# Mutating a minibinder against AdhR

The target is the HTH-type transcriptional regulator AdhR.

Target sequence: MLEFEISEVSKITKLKAHTLRYYESIGLIKDIKRNSAGKRIYTEQDLKWLEVINRLRETGMNISKMKEYARLRHMGDDTISERKNMMENHLESINREIKKLLEAKDYVENKIKIYNEMEEKINERGKQI

Starting binder sequence: SDEEREKARAFIKKTLLEAIAKLDNGEKLTKKDKKKLKKAFQKMKELDDDVDFDPEEAVEDFLQ

Modelled complex:
């Protein structure tokens, strides 16, 4: 079984060491073992879980909701329905953000169209001279 | 000591969770809140030395 120290995990996950330690302190990551020298040892399962955390954070899930998701996951298969419901609610939140970005895209496209028209008018004035 | 370490872990966890709760409620952290948060990260650094970090940077990253 592969084992990783915190500096290796930090490089792999792109999470700073103080973030990894803060996640542990609040219970977002659990059951991190220590070697005989007292150093934290992460497993491949821990890295997979950190990837889930990164994806949820990237898509806007706040820390409190991620903690609740982590708590339910730690309880095992009895919470699958609850965890599914959390992901359904999160997906709805993602869809709302996609809609907002599409509206923002339309706004920017219209701005570019207006500037293109202004440039055309400037070029036409230059031709009349 | 083990007792001192346990108290430090409890303080760190409580401080972090209180700050998270405020941010989740849309509240801004006060100057006093940020000072307490920095103290929590300082104690976190003192508990273990596996990786060094700047507590001020940790507070800034936490608030992002």

Every structure and outcome here is computed rather than measured.

## Trial 1

Problem: In the binder's loop, Val51 touches target Ala17 and Phe53 touches target His18. Is a variant combining Val51 to Leu and Phe53 to Leu worth synthesizing for tighter binding?

Solution: No, it is predicted to bind far worse. No reliable complex emerges, and the pairing hides each mutation's share.

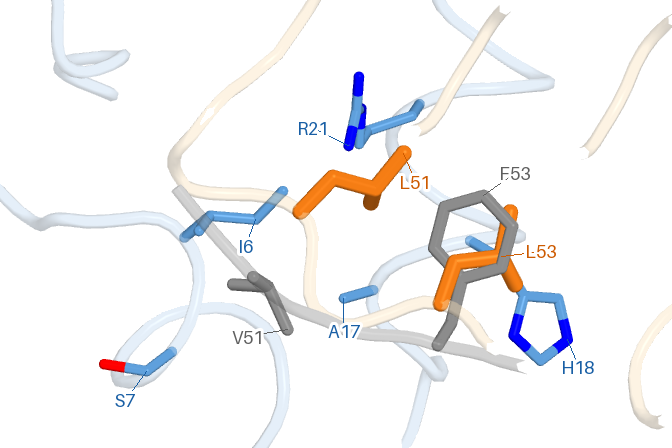
Val51 to Leu and Phe53 to Leu on the earlier pose near target Ala17 and His18, with old side chains gray, new ones orange and target residues blue. In every panel, a dashed line is a polar contact in that particular model; only those that persist from model to model count as bonds in the text.

## Trial 2

Problem: Binder Asp24, in helix 1, hydrogen-bonds to target Ser64. Does Asp24 to Arg raise, lower or preserve predicted binding?

Solution: It lowers it sharply, leaving the binder's placement uncertain. A long, positive side chain probably cannot replace the short hydrogen-bond acceptor.

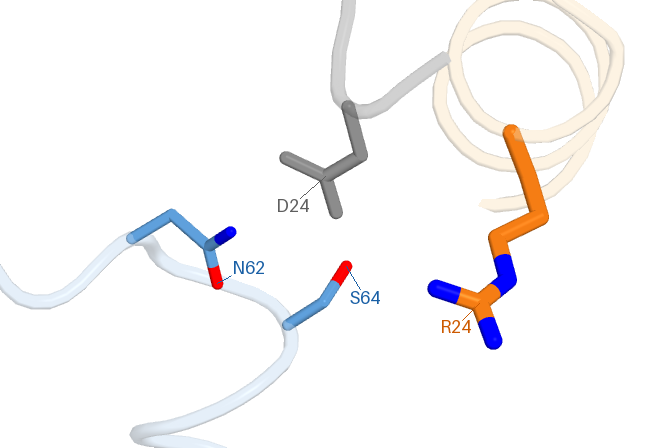
Asp24 to Arg on the earlier pose, beside target Asn62 and Ser64.

## Trial 3

Problem: Binder Glu57, in helix 3, forms a salt bridge with target Lys16. Could Glu57 to Tyr give a tighter hold?

Solution: No, the modelled hold is much looser, with no dependable pose. Losing the charge pair is the likely cause.

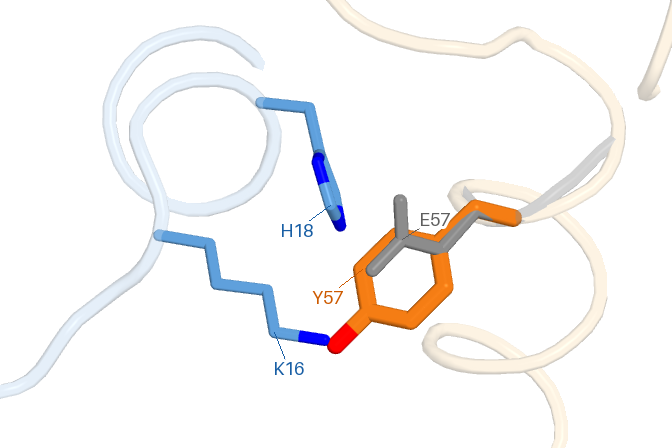
Glu57 to Tyr on the earlier pose, near target Lys16 and His18.

## Trial 4

Problem: Binder Met44, in helix 2, rests against target Arg21 and Tyr22, with a backbone hydrogen bond to the arginine. Binder Phe62, in helix 3, touches the same tyrosine. What do Met44 to Leu and Phe62 to Leu do to affinity?

Solution: They greatly reduce predicted affinity. No clear pose emerges; perhaps the leucines cover the tyrosine poorly, though neither is tested alone.

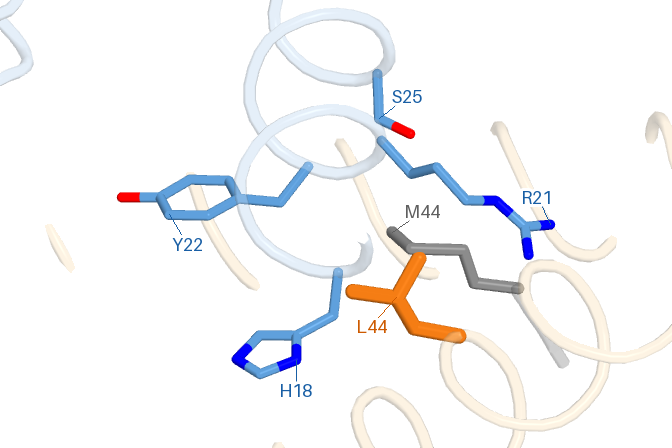
Met44 to Leu on the earlier pose, near target Arg21 and Tyr22.

## Trial 5

Problem: Binder loop residue Asp48 forms salt bridges with target Arg21, Arg34 and Arg40, plus a backbone hydrogen bond with Arg21. Is Asp48 to Asn worth making?

Solution: No, computed binding is far worse and the pose unresolved. Asparagine is similar in size but neutral, suggesting that this arginine cluster needs a negative partner.

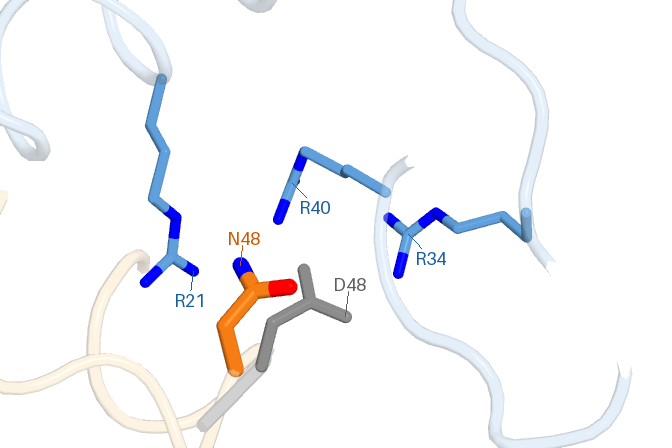
Asp48 to Asn on the earlier pose, among target Arg21, Arg34 and Arg40.

## Trial 6

Problem: Binder Asp48 pairs with those arginines, while Ala58, in helix 3, touches target His18. Do Asp48 to Trp and Ala58 to Leu raise, lower or preserve binding?

Solution: Predicted binding falls steeply, without a credible complex. Lost charge, added bulk or both could be responsible.

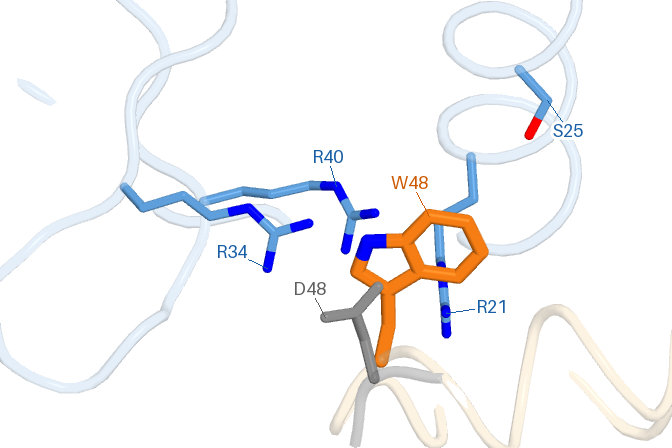
Asp48 to Trp on the earlier pose, near target Arg21, Arg34 and Arg40.

## Trial 7

Problem: Binder Met44 lies against target Arg21 and Tyr22, and binder Phe53 against target His18. Could Met44 to Trp with Phe53 to His tighten the hold?

Solution: No, a far looser hold is expected, and the pose is uncertain. Tryptophan may crowd its neighbors, or the more polar histidine may pack poorly.

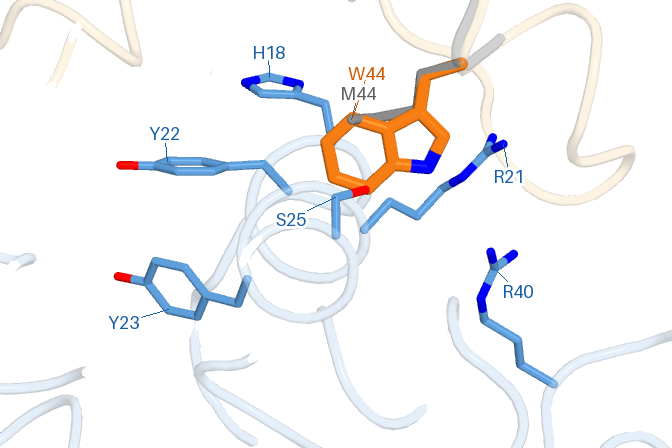
Met44 to Trp on the earlier pose, near target His18, Arg21 and Tyr22.

## Trial 8

Problem: Binder loop residue Asp50 touches target Ile6 and pairs with target Arg40; binder Phe53 meets target His18. How do Asp50 to Pro and Phe53 to Leu affect affinity?

Solution: Modelled affinity drops heavily, with no trustworthy pose. Proline removes a charge and constrains the backbone, but its contribution is not isolated.

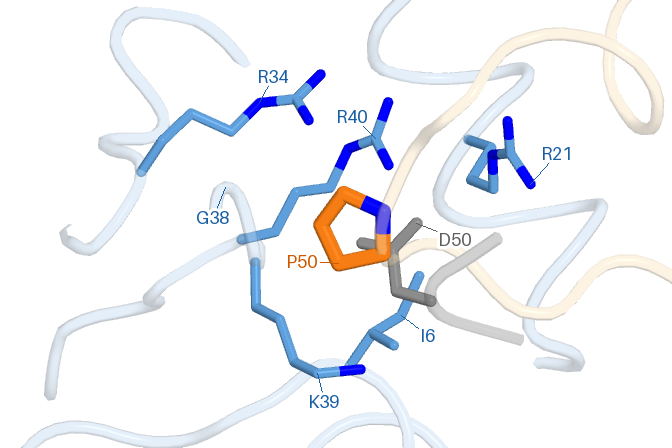
Asp50 to Pro on the earlier pose, near target Ile6 and Arg40.

## Trial 9

Problem: Return to binder Asp24 and its hydrogen bond with target Ser64. Does Asp24 to Tyr merit synthesis?

Solution: No, it is predicted to bind worse, and its placement is unclear. Both arginine and tyrosine lose ground, suggesting a preference for something small and acidic.

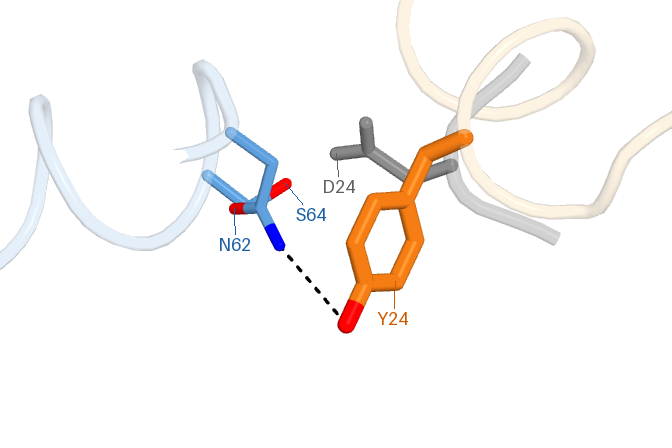
Asp24 to Tyr beside target Asn62 and Ser64.

## Trial 10

Problem: Binder Asp48 pairs with the target's arginine cluster. Does Asp48 to Trp alone raise, lower or preserve binding?

Solution: It lowers predicted binding drastically, yielding no settled pose. Like asparagine, tryptophan lacks the charge that seems to anchor this loop.

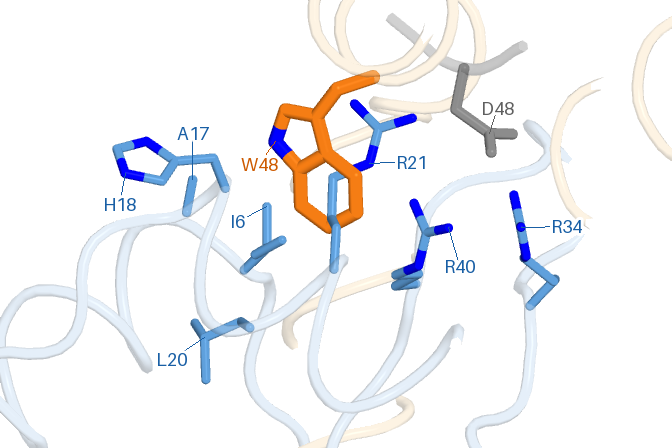
Asp48 to Trp on the earlier pose, among target Arg21, Arg34 and Arg40.

## Trial 11

Problem: Binder Phe53 leans on target His18. Could Phe53 to Leu alone strengthen the hold?

Solution: No, the computed hold is much weaker, with no reliable pose. A flat ring probably suits the histidine better, and this mutation could suffice to explain trials 1 and 8.

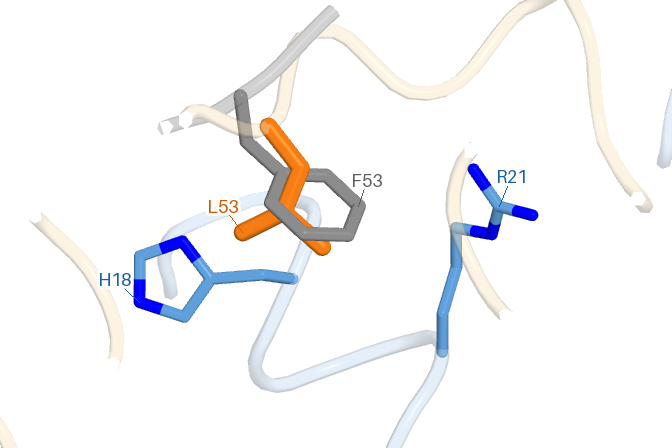
Phe53 to Leu on the earlier pose, near target His18 and Arg21.

## Trial 12

Problem: Binder Val51 touches target Ala17. What does Val51 to Asn do to affinity?

Solution: It leaves predicted affinity about the same. Asparagine keeps that contact and adds a backbone hydrogen bond with target Arg21, so a polar residue seems tolerated. The starting sequence remains the working design.

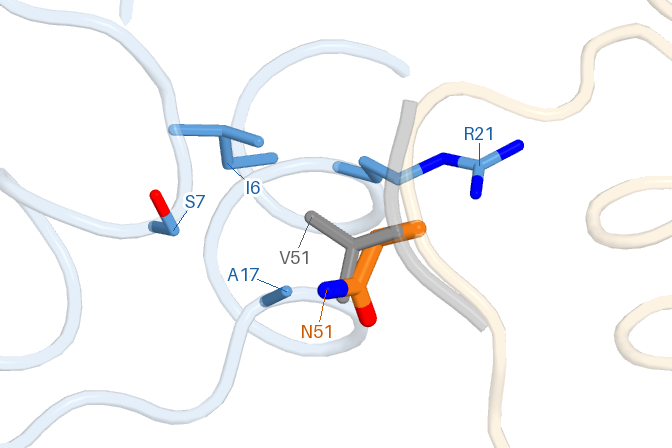
Val51 to Asn near target Ala17 and Arg21.

## Trial 13

Problem: Consider again binder Phe53, against target His18. Is Phe53 to Tyr worth synthesizing?

Solution: Likely yes: predicted binding improves, and Tyr53 enters the working design. It keeps the histidine contact, while binder Phe41, in helix 2, now reaches target His18 and binder Asp24 reaches target Asn62. Retaining the ring probably preserves packing, though no contact explains the hydroxyl's benefit.

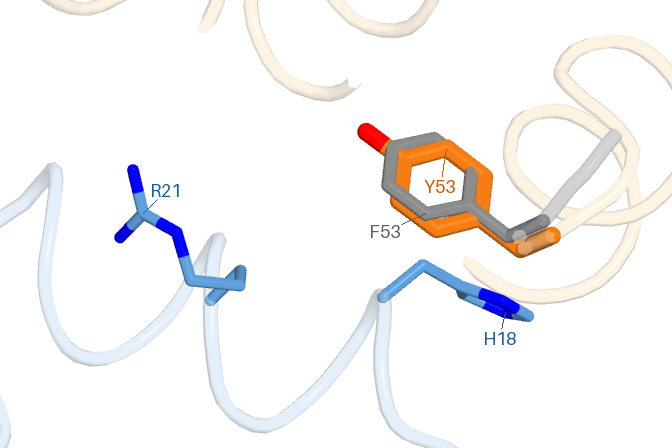
Phe53 to Tyr beside target His18 and Arg21.

## Trial 14

Problem: Binder Leu16, in helix 1, sits against target Tyr22 and Ile26, and binder Ala58 against target His18. Do Leu16 to Val and Ala58 to Lys raise, lower or preserve binding?

Solution: Predicted binding falls far below the working design's, with no convincing pose. Valine may be too short, or lysine may crowd the histidine. Neither is kept.

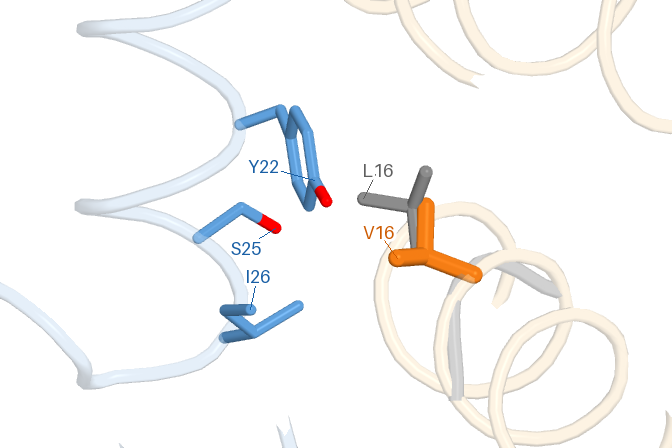
Leu16 to Val on the earlier pose, near target Tyr22 and Ile26.

## Trial 15

Problem: In binder helix 1, Arg9 has no lasting target contact, and Ile20 touches target Ile26 and Ile63. Could Arg9 to Glu with Ile20 to Leu give a tighter hold?

Solution: Yes, the modelled hold tightens, and both join the working design. Glu9 forms a salt bridge with target Arg21, and Leu20 keeps the isoleucine contacts. The new charge pair plausibly helps, but neither mutation is isolated. The gain comes despite binder Arg5 now lying near the similarly charged target Arg21 and Arg34.

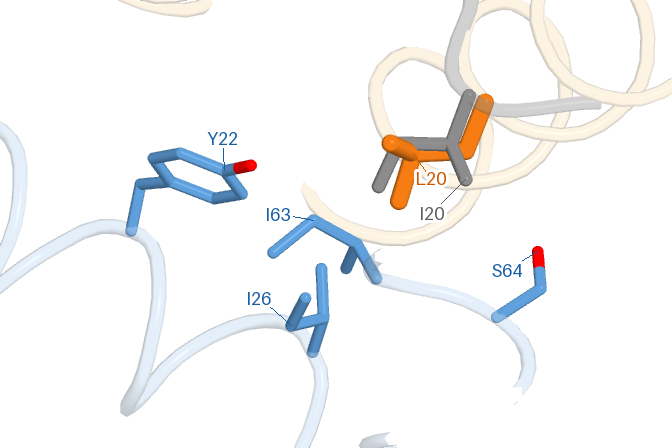
Ile20 to Leu near target Ile26 and Ile63.

## Trial 16

Problem: Binder Leu17, in helix 1, contacts target Ile26 and Lys67. What does Leu17 to Ala do to affinity?

Solution: It reduces predicted affinity, so Leu17 stays. Alanine makes no consistent contact, probably because it is too short. Elsewhere, binder Val51 loses contact with target Arg21, and binder Arg5 moves away from that arginine.

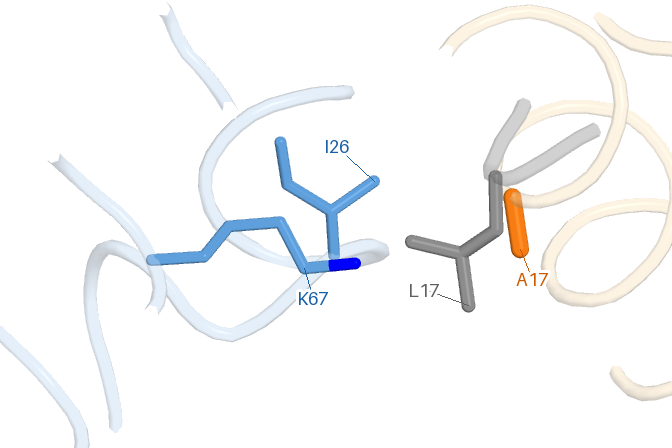
Leu17 to Ala near target Ile26 and Lys67.

## Trial 17

Problem: Binder Ala21, in helix 1, has no stable contact with the target. Is Ala21 to Glu worth making?

Solution: Likely yes: it is predicted to bind better and joins the working design. Glu21 only grazes target Ile63, so the benefit may be indirect. Binder Asp24 gains a salt bridge with target Arg57 and a hydrogen bond to the backbone of target Ile63, while binder Leu20 loses touch with target Ile26.

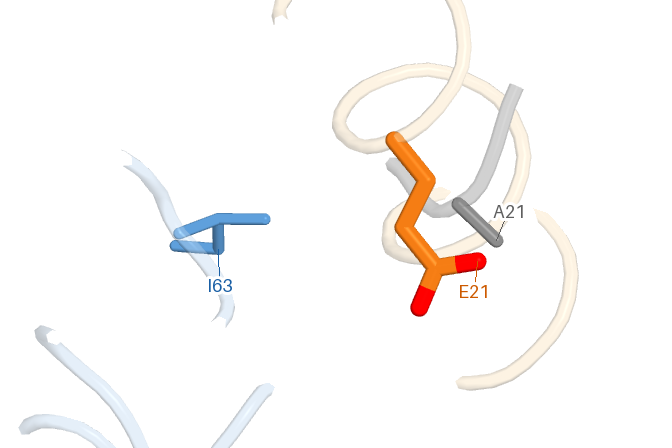
Ala21 to Glu beside target Ile63.

## What AdhR wants from a binder

The best design combines Arg9 to Glu, Ile20 to Leu, Ala21 to Glu and Phe53 to Tyr. It has a confidently modelled interface and is predicted to bind far better than the start.

Final sequence: SDEEREKAEAFIKKTLLEALEKLDNGEKLTKKDKKKLKKAFQKMKELDDDVDYDPEEAVEDFLQ

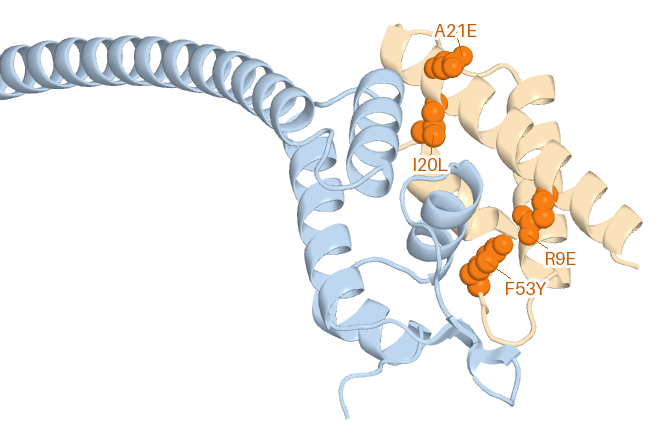
The final complex, with the target pale blue, the binder pale orange and the mutated side chains as orange spheres.

The predictions favor acidic binder residues facing the target's positive charges: Asp48 at the arginine cluster, Glu57 at Lys16 and Asp24 near Arg57. Binder Glu9, Asp50 and Asp61 also form salt bridges, although none is tested alone, and Glu21 seems to help indirectly.

They also favor a six-membered aromatic ring at binder position 53, preferably tyrosine, against target His18, and leucine over alanine at position 17. Binder Leu16, Leu20, Phe41, Met44 and Phe62 supply hydrophobic cover for target Tyr22, Ile26 and Ile63, though their individual importance is unresolved.

The predictions argue against neutralizing binder Asp48 or Glu57, putting bulky residues at position 24, shortening Leu17 or removing the ring at position 53. Enlarging binder Ala58 deserves caution too, although that evidence comes only from paired mutations.